# Substitutions in a nanobody against a DinB family protein

The target was a DinB family protein from Actinomycetes, or possibly one domain of it.

Target sequence: MTEQFRVDPPTVADERAMLQGYLDFHRGTLLWKLSGLTDEQLVQRAVDPSSMSLIGLVRHMSEVEKYWFHRALAGHDSPPKYWSAEFPDGDFDHVDPAIVAEDLEDFRQIVKTSDALAANYALADTFLRPGQEPPHSLRYLYMHMIQEYARHNGHADLLRQRLDGATGE

Starting nanobody, numbered sequentially along the chain: QVQLQESGGGLVQPGGSLRLSCAASGSISGVLAFGWYRQAPGKQREPVAISFPGLPPTYAEPVKGRFTISRDNAQNKVYLQMNSLKPEDTAVYYCWLKSPSSIPRSWGQGTQVTVSS

Predicted starting complex, target first:
Amino acid sequence: MTEQFRVDPPTVADERAMLQGYLDFHRGTLLWKLSGLTDEQLVQRAVDPSSMSLIGLVRHMSEVEKYWFHRALAGHDSPPKYWSAEFPDGDFDHVDPAIVAEDLEDFRQIVKTSDALAANYALADTFLRPGQEPPHSLRYLYMHMIQEYARHNGHADLLRQRLDGATGE
Amino acid sequence: QVQLQESGGGLVQPGGSLRLSCAASGSISGVLAFGWYRQAPGKQREPVAISFPGLPPTYAEPVKGRFTISRDNAQNKVYLQMNSLKPEDTAVYYCWLKSPSSIPRSWGQGTQVTVSS
């Protein structure tokens, strides 16, 4: 899939639909910020001295999705994809134009799995994060993911502007 | 901004043990991963151990079976238990945390470990 459609969140809906809509909007915004760029541009670290690149942000959000939805919420043995003992920042450090398409497809599948897992829970349901004492609710998880994506979409805005001058959300 | 402070280093004989501690200045709730790096004089920094909460920790080959990473969430601390220490373990040890909103990772200031006969 080479183009991303952004769907605006609902303006009036129950809490679950509002949270899902805002999460999906930000997931879509991240992918939309990559539109029309070459694989070489997508791996470029355009804001020195940061190691961030647009595809690096997608790879990073794949790891964050796996941590929160797959491991923390659902308790699945879903090991990191890009992080390792040898390369703790492998999401950003090991970007490669040759694997951009794979990284994007993996992100889409990870998100699809996240939504399927979350569907088994109510917003008020709580879970224990791995190795953590305080419980967290699925409601908290949605709010946190929205916050995380919004912050990184702000980073993506600046990266995009540096790459080709494009602005906008 | 979370600050990290390592402690527990020192001089130890080969075969000895040390327990390194890393205190965070704020909550470590929400971290995706934590770990230890080391850097010997004149050498590149190298990874030592990494923990992804909910999964078994992984270790660099030179320390496998001798070192154990752990944490205490109530005290906001990360630990590295180092057993059967060897002279080649001599280095400055740094802890680090990876949080959802941190790019790059938060790093500690380091603690010196010296293993000599």
């Amino acid at each position: 899939m080479t183009e991303q459609f952004r769907v605006d969140p609902p303006t009036v809906a129950d809490e679950r639909a509002m949270l899902q809509g805002y999460l999906d909007f930000h997931r879509g915004t991240l992918l939309w910020k990559l539109s029309g760029l070459t694989d070489e541009q997508l791996v470029q670290r355009a804001v020195d001295p940061s190691s961030m690149s647009l595809i690096g942000l997608v790879r990073h959000m794949s790891e964050v999705e796996k941590y929160w939805f797959h491991r923390a919420l659902a308790g699945h043995d879903s090991p990191p994809k890009y992080w390792s003992a040898e390369f703790p920042d492998g999401d950003f450090d090991h970007v490669d134009p040759a694997i951009v398409a794979e990284d994007l497809e993996d992100f889409r599948q990870i998100v699809k799995t996240s939504d399927a897992l979350a569907a088994n829970y109510a917003l008020a349901d709580t879970f224990l994060r791995p190795g953590q004492e305080p419980p967290h609710s699925l409601r908290y998880l949605y709010m946190h993911m929205i916050q995380e994506y919004a912050r990184h979409n702000g980073h993506a805005d600046l990266l995009r502007q540096r790459l080709d001058g494009a602005t906008g959300e | 901004q979370v600050q990290l402070q390592e402690s527990g280093g020192g001089l130890v004989q080969p075969g000895g043990s040390l327990r390194l501690s890393c205190a965070a200045s704020g909550s470590i709730s929400g971290v995706l991963a934590f770990g230890w790096y080391r850097q010997a004089p004149g050498k590149q920094r190298e990874p030592v151990a990494i923990s992804f909460p909910g999964l078994p920790p992984t270790y660099a080959e030179p320390v496998k079976g001798r070192f154990t990473i752990s944490r205490d969430n109530a005290q906001n601390k990360v630990y590295l238990q180092m057993n059967s220490l060897k002279p080649e373990d001599t280095a400055v040890y740094y802890c680090w945390l990876k949080s959802p909103s941190s790019i790059p990772r938060s790093w500690g200031q380091g603690t010196q470990v010296t293993v000599s006969s």

All structures and effects on binding described here were computed estimates, and none was measured.

Design 1. Given G30N in CDR1, the variant was expected to bind about as well as its parent, the starting nanobody. Neither could be placed reliably on the target, so there were no contacts to compare. The parent was kept.

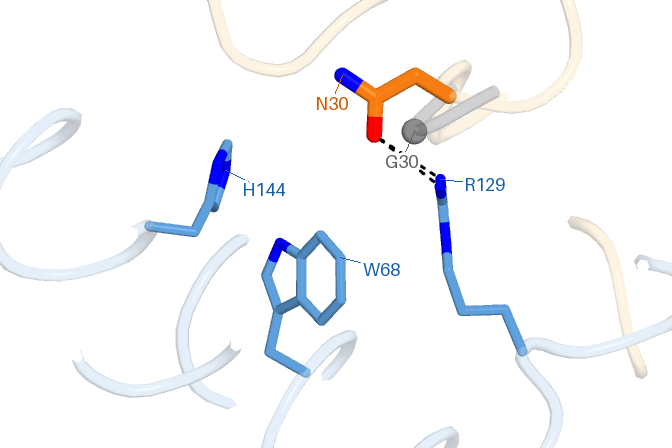
G30N near target W68, R129 and H144, with the old side chain in gray, the new one in orange and target residues in blue. Only one of the repeated predictions is pictured each time, with dashes for its possible hydrogen bonds; the description keeps to bonds found in a majority of the models.

Design 2. With G30N and the CDR2 substitution I50V together, predicted binding increased over the parent. A defined binding mode emerged, in which N30 lay against target R129 and hydrogen-bonded to it, while V50 packed against target A85. Since G30N alone had made little difference, the shorter side chain at 50 seemed to be the deciding change, at least alongside N30. This design became the parent.

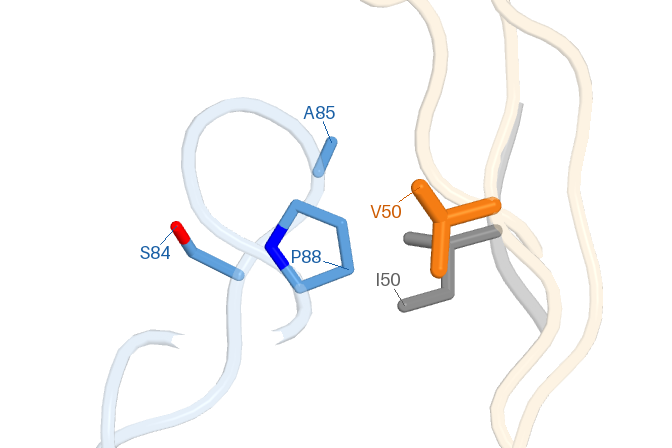
I50V near target S84, A85 and P88.

Design 3. Predicted binding after R105H in CDR3 was on par with that of the parent. Both side chains packed against target P88 and D89, but a hydrogen bond replaced the salt bridge to D89. Binder Y37 gained a hydrogen bond to the backbone of target A85, which binder T58 no longer touched. A positive charge at 105 thus seemed dispensable. The parent was retained.

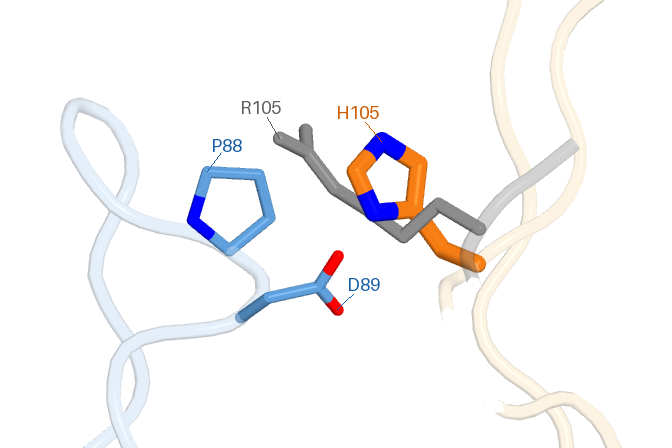
R105H beside target P88 and D89.

Design 4. Taken together, S29A in CDR1 and the reversion V50I appeared to disfavor binding in the model. In the parent, the backbone of S29 had hydrogen-bonded to target R129 and Q132, and V50 had met target A85. The variant had no dependable placement. Alanine keeps the same backbone groups, so the return of isoleucine was the likelier cause, although the two were not separated. Neither was kept.

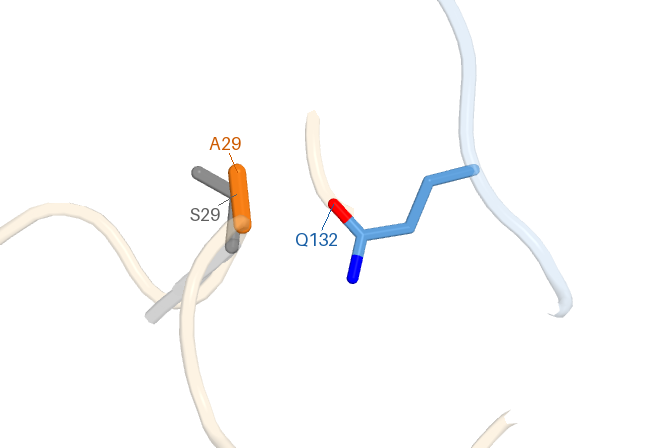
S29A near target Q132.

Design 5. The pairing of V50W with S101M in CDR3 seemed to leave predicted affinity lower. The model no longer settled on a binding mode. Both substitutions enlarged side chains that already touched the target, V50 at A85 and S101 at the helical R151, so crowding at either site was plausible. The parent stood.

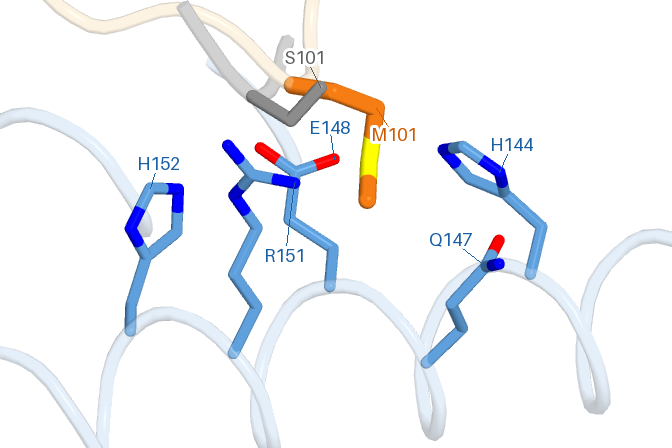
S101M near target H144, Q147, E148, R151 and H152.

Design 6. Given F52Y and L55I in CDR2, the variant was expected to fall far short of the parent in binding. F52 had rested on target loop residues P80, W83 and S84, and L55 on target R71, P79 and P80. No reliable complex remained. The added hydroxyl or the branch nearer the backbone may have fitted this proline-rich surface poorly. Both were dropped.

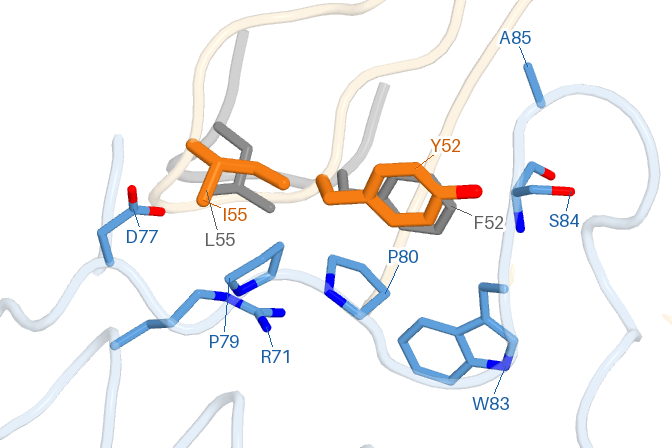
F52Y and L55I near target R71, P79, P80 and W83.

Design 7. Once S29A was combined with P104G and R105S in CDR3, binding was expected to increase greatly. A29 kept the backbone hydrogen bond to target R129, though that to Q132 was not seen here. Position 104 shifted from grazing target S51 to grazing D89, and S105 hydrogen-bonded to D89 in place of the arginine's salt bridge and packing.

Elsewhere, binder K98 gained a hydrogen bond to the backbone of target P88, and binder I103 reached target H155. Binder Y37 moved its hydrogen bond from the backbone of target E86 to that of A85, while binder T58 lost contact with A85. A more flexible, less bulky CDR3 may have seated better, but no single substitution could be credited. All three passed into the new parent.

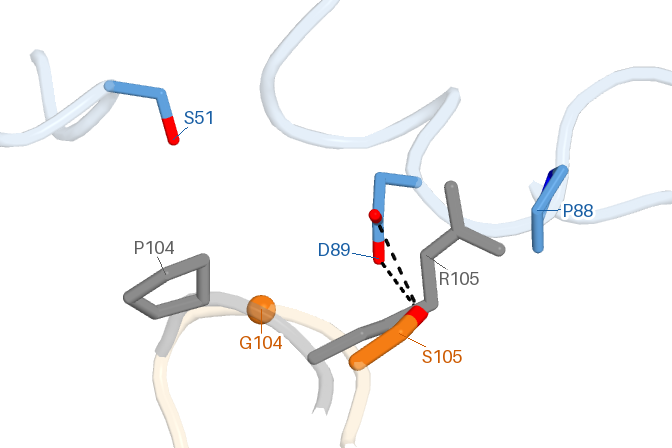
R105S and P104G near target S51, P88 and D89.

Design 8. Predicted binding after I103M and S105Y in CDR3 was far worse than that of the parent. I103 had packed against target M52, F92 and H155, and S105 had hydrogen-bonded to target D89. The variant could not be positioned with confidence. Flexible methionine may have fitted the hydrophobic patch less well. Size alone was a weak explanation at 105, where arginine and histidine had fitted earlier. The parent was unchanged.

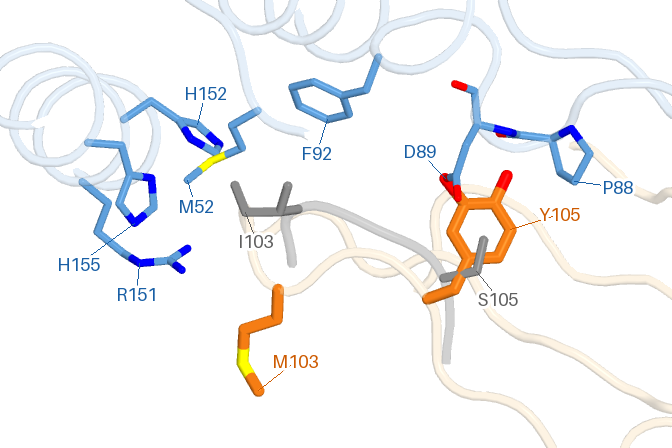
I103M and S105Y near target M52, D89, F92 and H155.

Design 9. Taken together, V31A in CDR1 and F52T appeared to favor binding in the model. Position 31 only brushed target Y67 before and after. T52 retained contact with target P80 and W83 but gave up S84. Binder A33 and W96 now packed on target W83 while binder L32 left it, and binder W107 reached target P88. Removing the phenyl ring may have let W83 settle against other residues, although V31A could also have contributed. Both were carried forward.

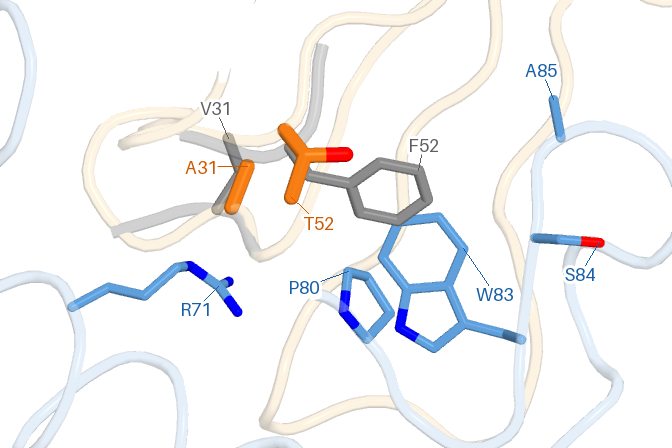
F52T and V31A, with target R71, P80, W83, S84 and A85.

Design 10. The combination of T52D, G104D and S105V seemed to leave predicted affinity much lower, and no trustworthy binding mode was found. T52D put a charge against the largely nonpolar target P80 and W83. G104D placed a carboxylate where glycine had skimmed target D89 and F92, risking repulsion from D89. S105 had bonded to D89 through both backbone and side chain, and valine lacks the hydroxyl. Any of these could have been responsible, and none was kept.

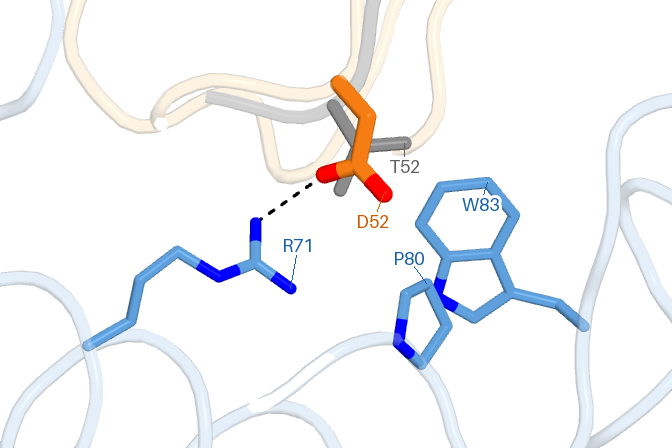
T52D near target R71, P80 and W83.

Design 11. Given S99D and S102T in CDR3, the variant was expected to bind less well than the parent. Both serines had lightly touched target H60. T102 still did, whereas D99 made no consistent contact with the target. These small differences did not explain the decline, and the parent was retained.

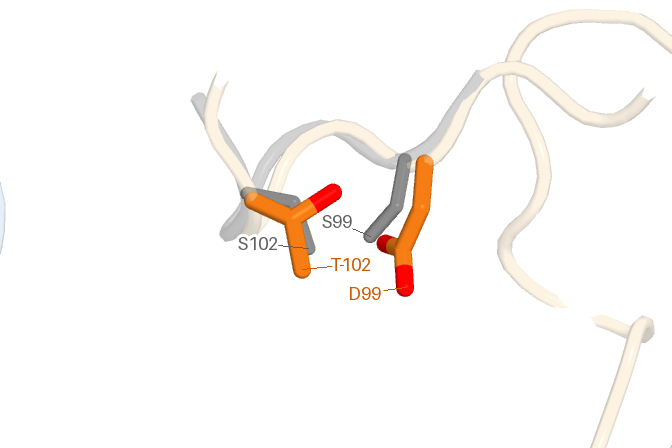
S102T and S99D, with no target residue close enough to be drawn.

Design 12. With A29P and L32H in CDR1, binding was expected to decrease. Proline has no backbone NH, and position 29 lost its hydrogen bonds to target R129 and Q132, both present in this parent. H32 packed on target V64 and Y67 as leucine had, though with a more polar side chain. Binder P100 also lost its packing on target V64 and E148, suggesting that the disturbance spread to CDR3. Neither substitution was adopted.

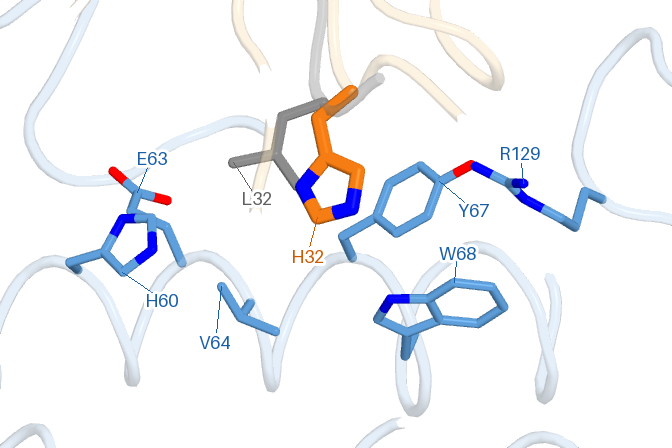
L32H near target H60, E63, V64, Y67 and W68.

Design 13. Predicted binding after L55V, K98L and S102L was far worse than that of the parent. L55 had packed against target R71, D77 and P79, but the shorter valine only grazed D77. L98 still met target W83, yet lost the lysine's salt bridges to target D89 and D91 and its hydrogen bond to the P88 backbone. Position 102 stayed in marginal contact with target H60. Binder S101 gained a hydrogen bond to target E148, and binder W107 left target P88. The losses at 98 and 55 were the most plausible causes. The parent was kept.

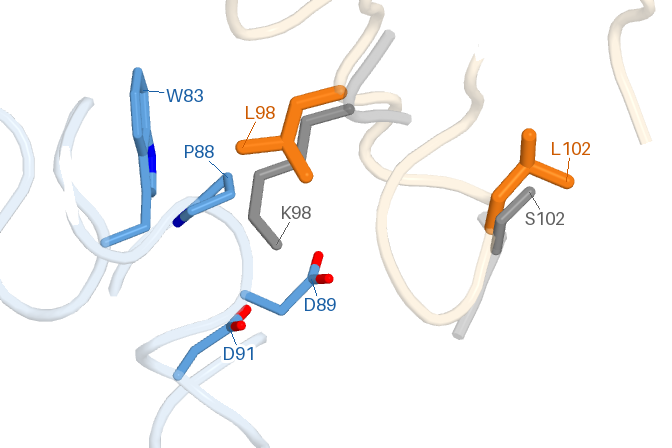
K98L and S102L, with target W83, P88, D89 and D91.

Design 14. Taken on its own, A33G in CDR1 appeared to favor binding in the model. The alanine had packed against target W83, whereas glycine made only faint contact. Reduced contact did not itself explain the gain, but removing the methyl group may have eased a tight fit or freed the backbone. This design became the parent.

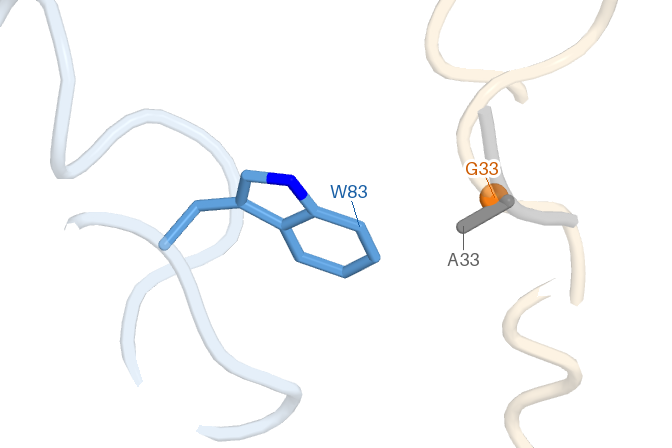
A33G beside target W83.

Design 15. Introducing T52L with P100F in CDR3 seemed to leave predicted affinity lower. L52 contacted target P80 and W83, as threonine had. F100 kept the backbone hydrogen bonds to target H60 and H152 and the packing on V64, but exchanged E148 for Y67 and W68. Binder S101 gained packing on target R151, while binder L32 lost target V64. The ring may have displaced L32, or leucine may have crowded W83. Neither was kept.

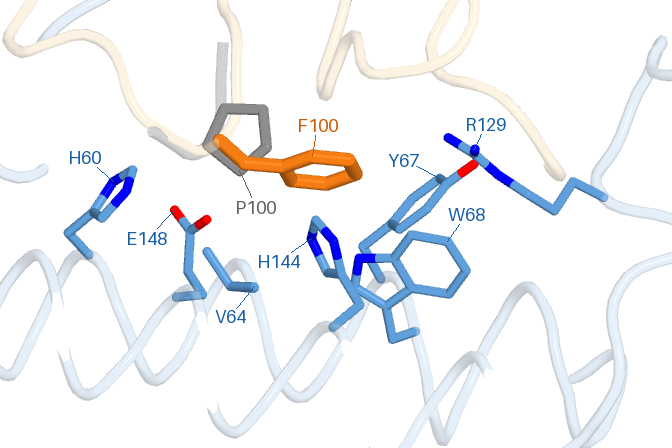
P100F near target H60, V64, Y67, W68 and E148.

The best nanobody overall was design 14, carrying S29A, G30N, V31A, A33G, I50V, F52T, P104G and R105S. It was predicted to bind far better than the starting sequence, with a confidently modelled interface.

Final sequence: QVQLQESGGGLVQPGGSLRLSCAASGSIANALGFGWYRQAPGKQREPVAVSTPGLPPTYAEPVKGRFTISRDNAQNKVYLQMNSLKPEDTAVYYCWLKSPSSIGSSWGQGTQVTVSS

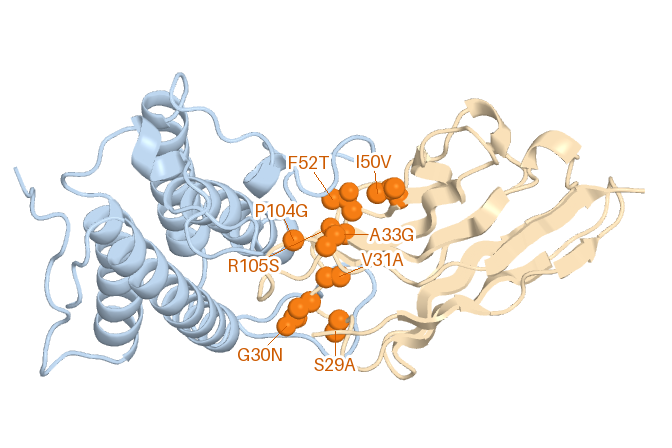
The final complex, with the target in pale blue, the binder in pale orange and side chains that differ from the start as orange spheres.

Along the target loop from P80 to A85, the predictions favored small, uncharged binder residues at 33, 50 and 52, with binder Y37, P47 and W96 adding packing. At the neighboring acidic patch, they favored K98 to pair with target D89 and D91, followed in CDR3 by glycine at 104 and a hydrogen-bonding serine at 105.

Nonpolar binder side chains carried much of the remaining interface: L32 on target V64 and Y67, L55 on target R71, D77 and P79, P100 on target V64 and E148, and I103 on target M52, F92 and H155. Hydrogen bonds tied binder A29 and N30 to target R129, and the backbone of binder P100 and S101 to target H60, H152 and R151.

The predictions argued against residues larger than valine at 50, proline at 29, aspartate at 52 or 104, loss of the charge at 98, and replacement of L55, P100 or I103. These cautions came mostly from combined substitutions, so each was less certain than the preference for glycine at 33, which was tested alone.